The target is a thiol:disulfide interchange protein from Thermonema, and the binder is a nanobody (VHH).

Target sequence: MKRKLVYLVLGLCLLIGAEAYAQHSTAGIVFFEGSWQELLNEAKKTGKPFFVDFYTDWCGPCKMLEKNTFRNKEVGDFANKHYIAYRVNAEKGEGIGLADKYRVQAYPSIYFFNSEGRLVEKVIGYHAPDHFLYVMEQILKKIK

Starting binder: EVQLVESGGGLVQAGGSLRLSCVASGITIGGNRMAWYRQPPGNERDWVATIAGTKTFYADSVKGRFTVSRDNAKNTLYLQMNSLEPEDTATYYCWDKRHRIWGQGTLVTVSS

The two are predicted to dock like this:
Amino acid sequence: MKRKLVYLVLGLCLLIGAEAYAQHSTAGIVFFEGSWQELLNEAKKTGKPFFVDFYTDWCGPCKMLEKNTFRNKEVGDFANKHYIAYRVNAEKGEGIGLADKYRVQAYPSIYFFNSEGRLVEKVIGYHAPDHFLYVMEQILKKIK
Amino acid sequence: EVQLVESGGGLVQAGGSLRLSCVASGITIGGNRMAWYRQPPGNERDWVATIAGTKTFYADSVKGRFTVSRDNAKNTLYLQMNSLEPEDTATYYCWDKRHRIWGQGTLVTVSS
């Protein structure tokens, strides 16, 4: 009886450990899923500023940004806490009009907005994790 | 020489309508991504509308009142402006993304 209880407890701990490990391995920026209008509504509702990564499918530096910078744990922890992150393909869907509205002419372009949807800062090109974290920190002070 | 030439601006009363034209020469506009922008007096140039292939996009302030279209046979981009308001007063410019060229503009004045 005691030996069967020990096996049950050990099995449960292994399952809990496996789930914790899987969650730990998915660090990085979590991007808002929805339309542009839904993003604006969420920012106003929560009072959070947001940033938009304007990209294209053919852009090499955009892929580097996604792979290296957006997956970084410290970048993700800060961005997820202080911002709503959003991505826009500038050649597809509503991204076409949005890119023209904001005069996006280079990729990647990361545009920062206050919670009311006013453009505050433009960040152009690839930025490594430590540099992008610094940029997000400085812009947050400027917004607040 | 590659040129975009806007026309059709003028003075109109609030509630009225105008159609702007942007005639291209030296290029074929085809399905190019093209846009209308406007510059109100003393202000920066604002986006109005975009056409890309058959898809159209509008600024919130003009949605439902303005329509962008083109006629490839005439090599001309259009902006139909209905229910005009004094806030629509601006110089209107067409833009071709592929060639990165602007027209010289056409002035629209909407009186109250």

The site comprises a helical stretch of the target (G95, I96, G97, A99, D100, K101) and the loops on either side (A90 to K92; R103 to Q105 and Y107). Numbering is sequential along each chain and follows no antibody scheme. Every structure and binding outcome here is computed rather than measured.

At the start, binder R33 in CDR1 forms a salt bridge with target D100, hydrogen-bonds to the backbone of A90 and I96, and rests against I96. In CDR2, T50 hydrogen-bonds to target D100, while F57 covers target G93, I96 and G97. From the framework, Y37 hydrogen-bonds to the target's D100 backbone and contacts R103, and W47 lies across target G97, D100 and K101. Each variant is compared with the baseline, the best design so far.

With F57T, the predicted association with the target deteriorates sharply. The phenylalanine ring covers target I96 and two glycines, whereas the threonine variant has no reliable pose. A small, polar, branched side chain may be a poor substitute on that surface.

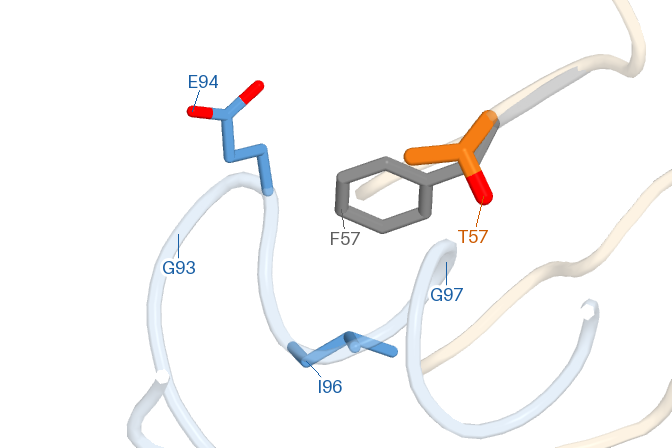
F57T on the baseline pose near target G93, E94, I96 and G97, with the old side chain gray, the new one orange and target residues blue. Here and below, any dashes link polar atoms that lie close in one sampled model; the text follows the consensus of the predictions, so the two can differ.

With A52V and R100T in place, the modelled binder engages the target better than the baseline does. In CDR2, valine sits against target I96, which alanine only grazes. In CDR3, the arginine's faint contact with target Q105 disappears. Added hydrophobic contact could explain the gain, but neither substitution is tested alone. Both carry forward.

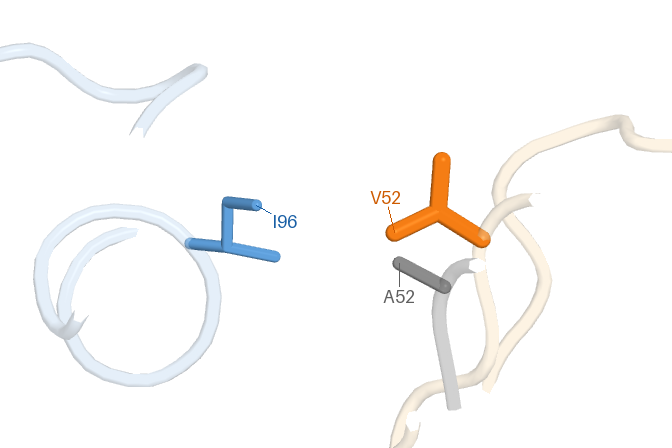
A52V beside target I96.

If the binder acquires F57L, the complex is expected to be less stable. Leucine contacts target I96 just as phenylalanine does, so the contacts do not explain the loss. F57 stays.

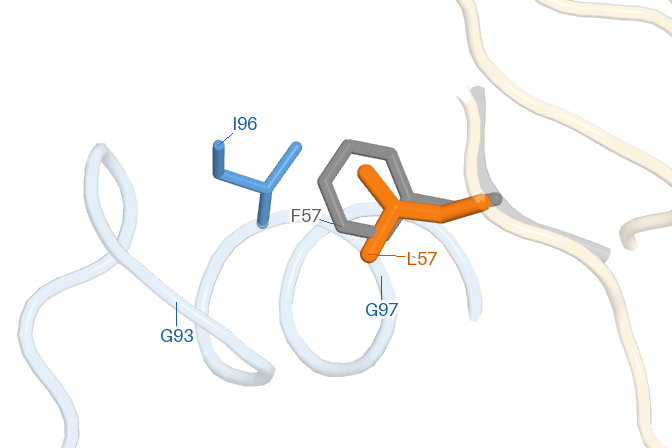
F57L beside target G93, I96 and G97.

Following R33K and F57Y, the binder is predicted to bind far less tightly. No trustworthy pose emerges. Lysine keeps the charge that pairs with target D100 but lacks arginine's guanidinium group, which can donate hydrogen bonds in several directions. Tyrosine adds a hydroxyl to the ring beside target I96. Either change could be responsible, and neither is kept.

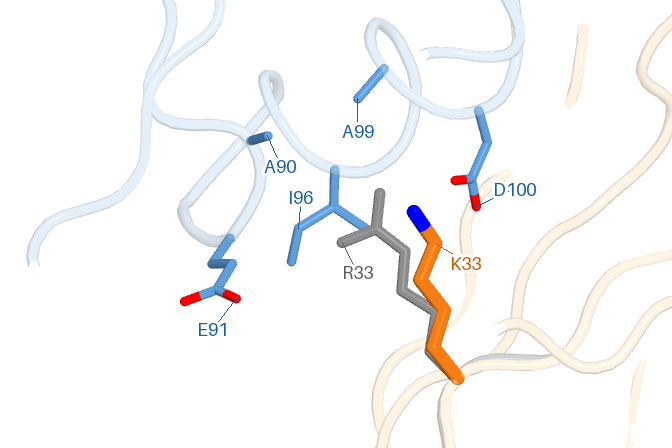
R33K on the baseline pose near target A90, E91, I96, A99 and D100.

Introduced alone, R33Y gives a computed affinity that is severely compromised, and the binder cannot be placed with confidence. Tyrosine is uncharged and probably cannot reproduce arginine's links to both target D100 and the backbone of A90 and I96.

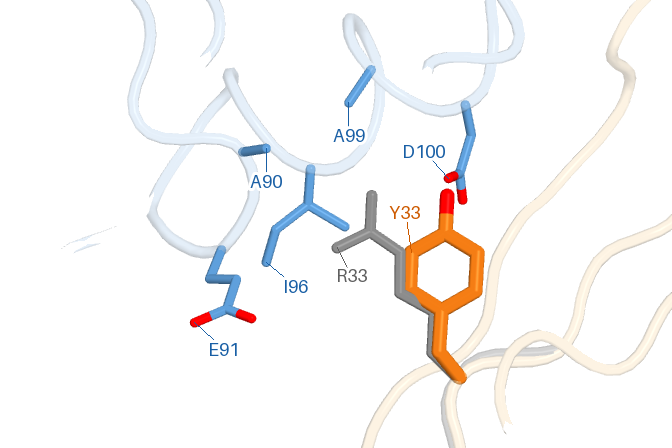
R33Y overlaid on the baseline, with target A90, I96 and D100.

After T50F, the modelled binder holds the target much more loosely than the baseline does. Its position becomes uncertain. Phenylalanine removes the hydroxyl that bonds to target D100 and likely crowds that carboxylate with a nonpolar ring. T50 stays.

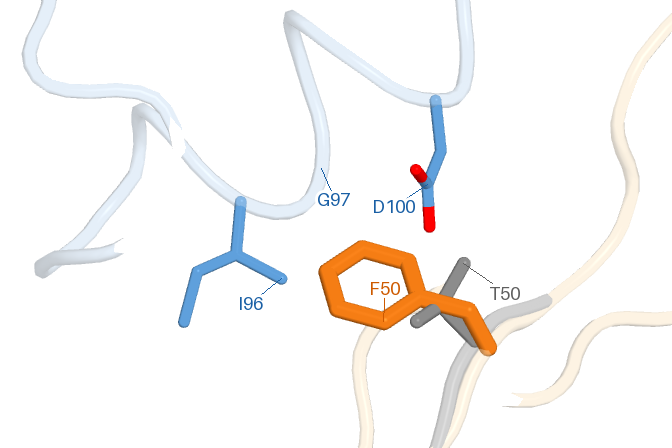
T50F on the baseline pose near target I96, G97 and D100.

With A35L, the predicted association weakens. In CDR1, leucine presses against target D100, which alanine only brushes, and binder K97 gains a salt bridge to D100 and a hydrogen bond to the target's V104 backbone. These added contacts do not explain the decline, although burying a charge beside a hydrophobic group may carry a cost. A35 stays.

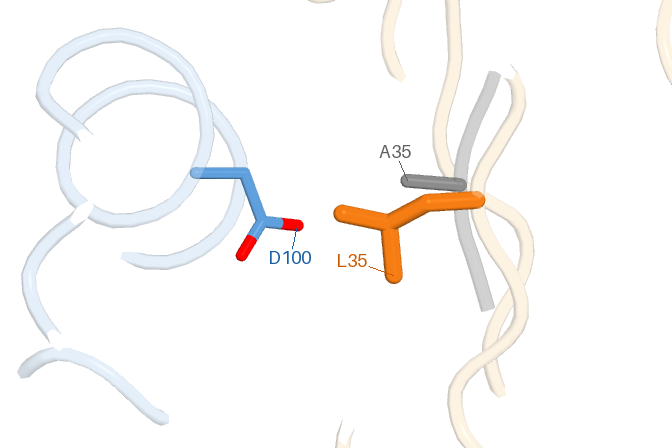
A35L beside target D100.

With R33N in place, the target is predicted to be engaged far worse than by the baseline, with no dependable pose. Asparagine can form hydrogen bonds, but it is neutral and probably too short to span target D100 and the A90 backbone.

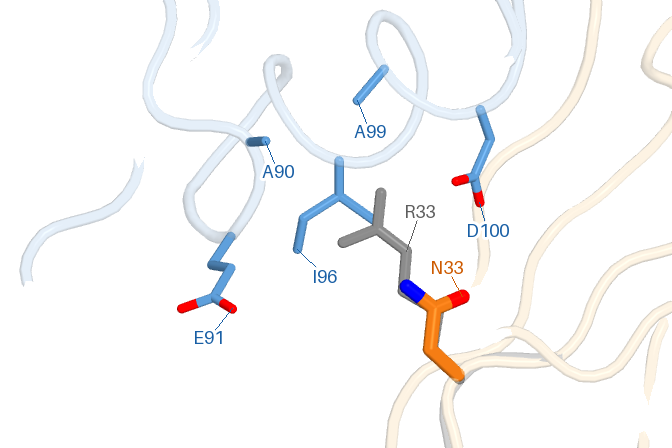
R33N overlaid on the baseline, with target A90, I96 and D100.

If the binder acquires R33M, the complex is expected to be much less stable. Its geometry is unresolved. Methionine is long and could plausibly lie against target I96, but it offers neither the charge nor the hydrogen-bond donors of arginine. Nonpolar contact alone appears insufficient.

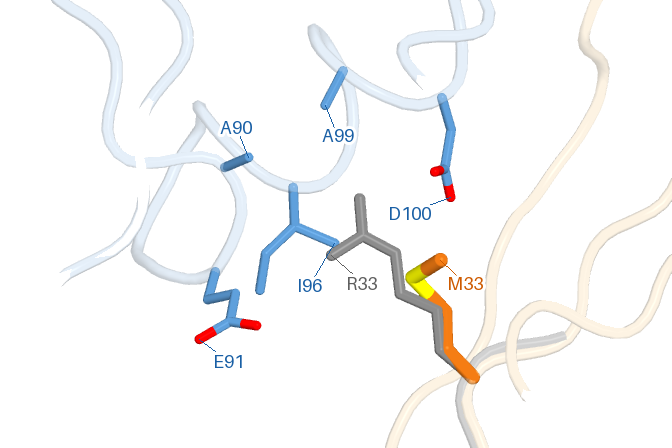
R33M on the baseline pose near target A90, I96 and D100.

Following R33Q, predicted binding is far weaker, again without a credible pose. Glutamine reaches farther than asparagine and can donate hydrogen bonds, yet it cannot form the salt bridge with target D100. The baseline keeps R33, which seems to supply reach, charge and donors together.

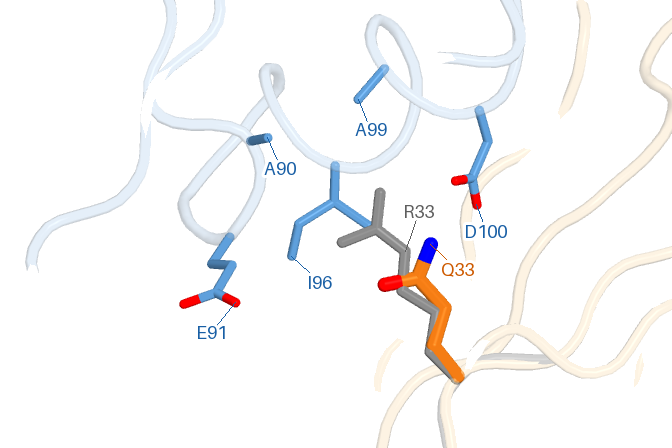
R33Q overlaid on the baseline, with target A90, I96 and D100.

Introduced into the binder, F57A improves the computed affinity and joins the baseline. Alanine still contacts target I96. Binder T50 and K55 now also settle against I96, and K55 hydrogen-bonds to the target's E91 backbone. Removing the ring may let CDR2 fit more closely. Smaller is not simply better, however: leucine fares worse, and threonine, tried before A52V and R100T, far worse. Perhaps the closer fit requires a very small, unbranched side chain.

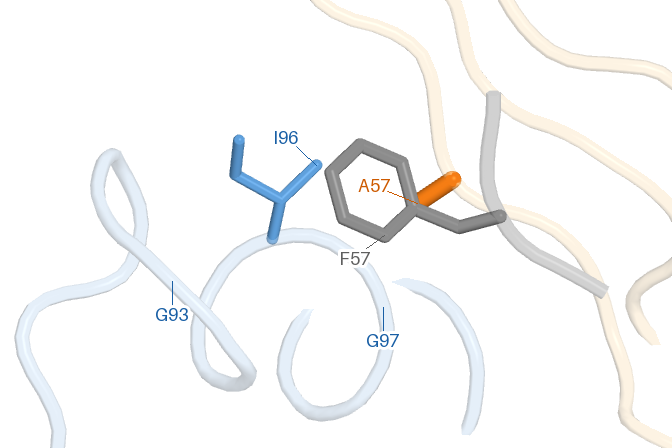
F57A beside target G93, I96 and G97.

After V52L, the binder is predicted to hold the target more tightly than the baseline does. Valine contacts target I96, whereas the longer leucine lies against target E91. It may extend the interface onto that loop while neighbouring binder residues keep I96 covered. L52 carries forward.

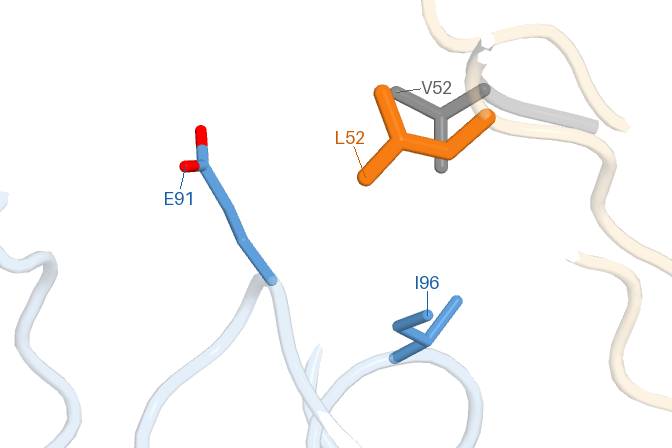
V52L beside target E91 and I96.

With K97N, the modelled association seems to hold about level. In CDR3, lysine hydrogen-bonds to the backbone of target V104 and Q105 and leans on Y107, while asparagine only skims V104. The lost contacts apparently contribute little net stability, perhaps because ordering a flexible lysine has its own cost. The baseline retains K97.

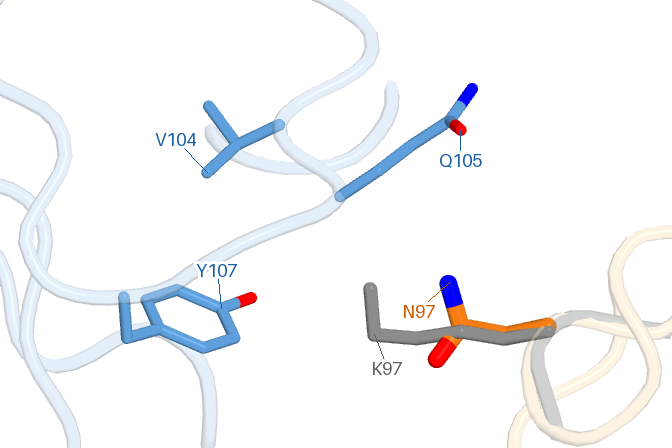
K97N beside target V104, Q105 and Y107.

With L52T in place, predicted engagement is far worse than the baseline's, and no reliable pose remains. Threonine is shorter and more polar than leucine and may lose the contact with target E91. Since similarly sized valine is accommodated in earlier baselines, polarity may matter as well as reach. L52 stays.

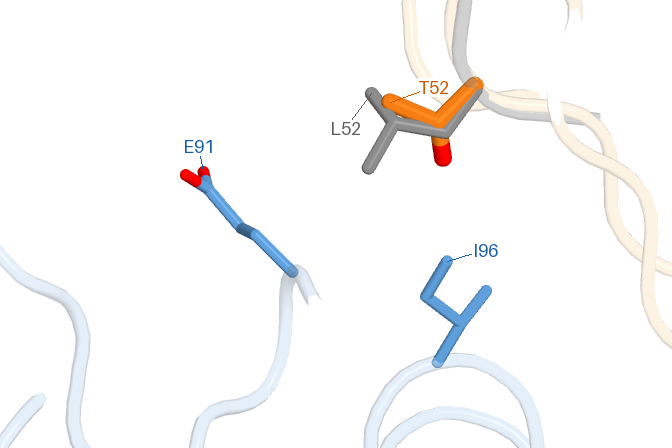
L52T on the baseline pose near target E91 and I96.

If the binder acquires R33Y and K55R, the complex is expected to be far less stable. The pose is uncertain. The substitutions replace both the arginine that pairs with target D100 and the lysine that contacts target I96 and the E91 backbone. R33Y alone is very damaging in an earlier baseline and could account for this result, so K55R cannot be judged. Neither is kept.

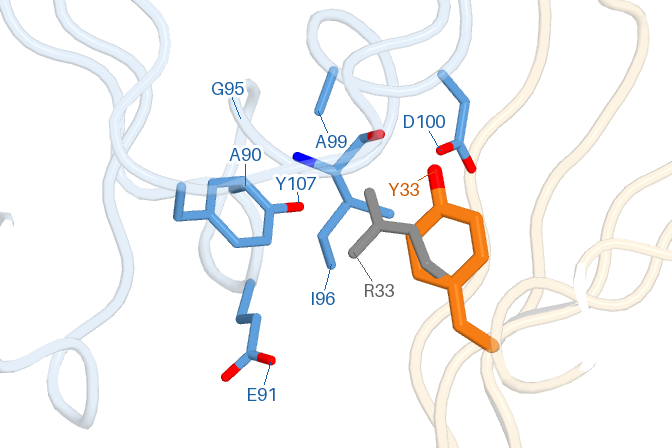
R33Y overlaid on the baseline, with target A90, E91, I96, D100 and Y107.

After A35Y, the modelled binder holds on far more loosely and has no convincing placement. Alanine sits at the edge of contact with target D100. Both leucine and tyrosine do worse here, which suggests that there is little room for bulk beside that aspartate.

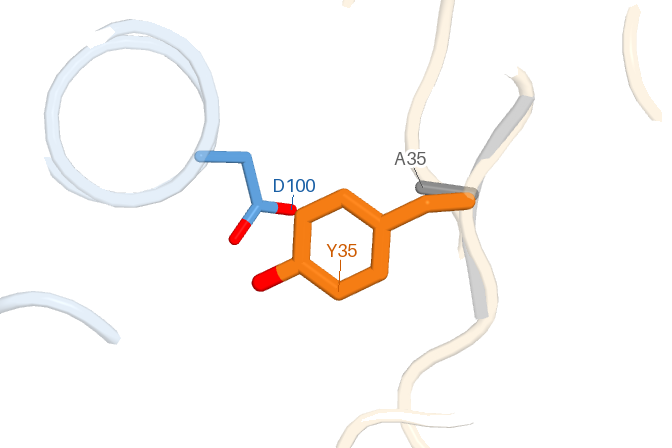
A35Y on the baseline pose near target D100.

The best design overall carries A52L, F57A and R100T relative to the start. It is predicted to bind far better than the starting binder, and its interface is modelled with confidence.

Final binder: EVQLVESGGGLVQAGGSLRLSCVASGITIGGNRMAWYRQPPGNERDWVATILGTKTAYADSVKGRFTVSRDNAKNTLYLQMNSLEPEDTATYYCWDKRHTIWGQGTLVTVSS

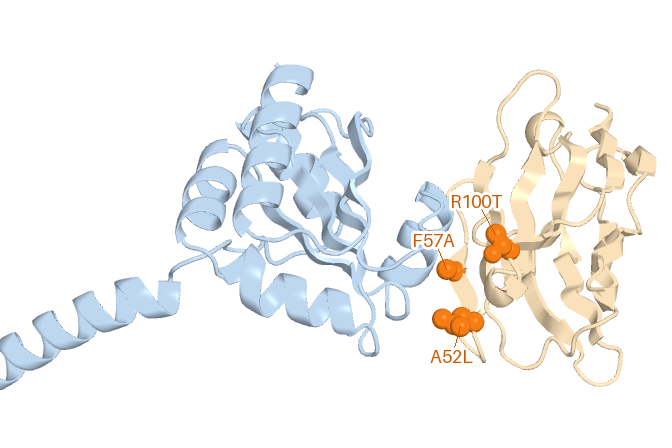
The whole final complex, with the target pale blue, the binder pale orange and the side chains that differ from the start as orange spheres.

The predictions favor a binder organized around target D100 and I96. At D100, they favor arginine at binder position 33, which joins a salt bridge to nearby backbone hydrogen bonds, along with a small hydroxyl-bearing threonine at 50 and a compact alanine at 35. Around target I96 and E91, they favor alanine at binder position 57 and a longer hydrophobic side chain, leucine, at 52.

Binder Y37, W47 and K55 also line the interface, and R45 makes a backbone hydrogen bond to target R103 despite their like charges, but none of these is varied alone. Binder position 97 tolerates asparagine. The changes to avoid, according to the predictions, are replacing R33, adding bulk at 35 or 50, putting threonine at 52, and choosing threonine or leucine at 57.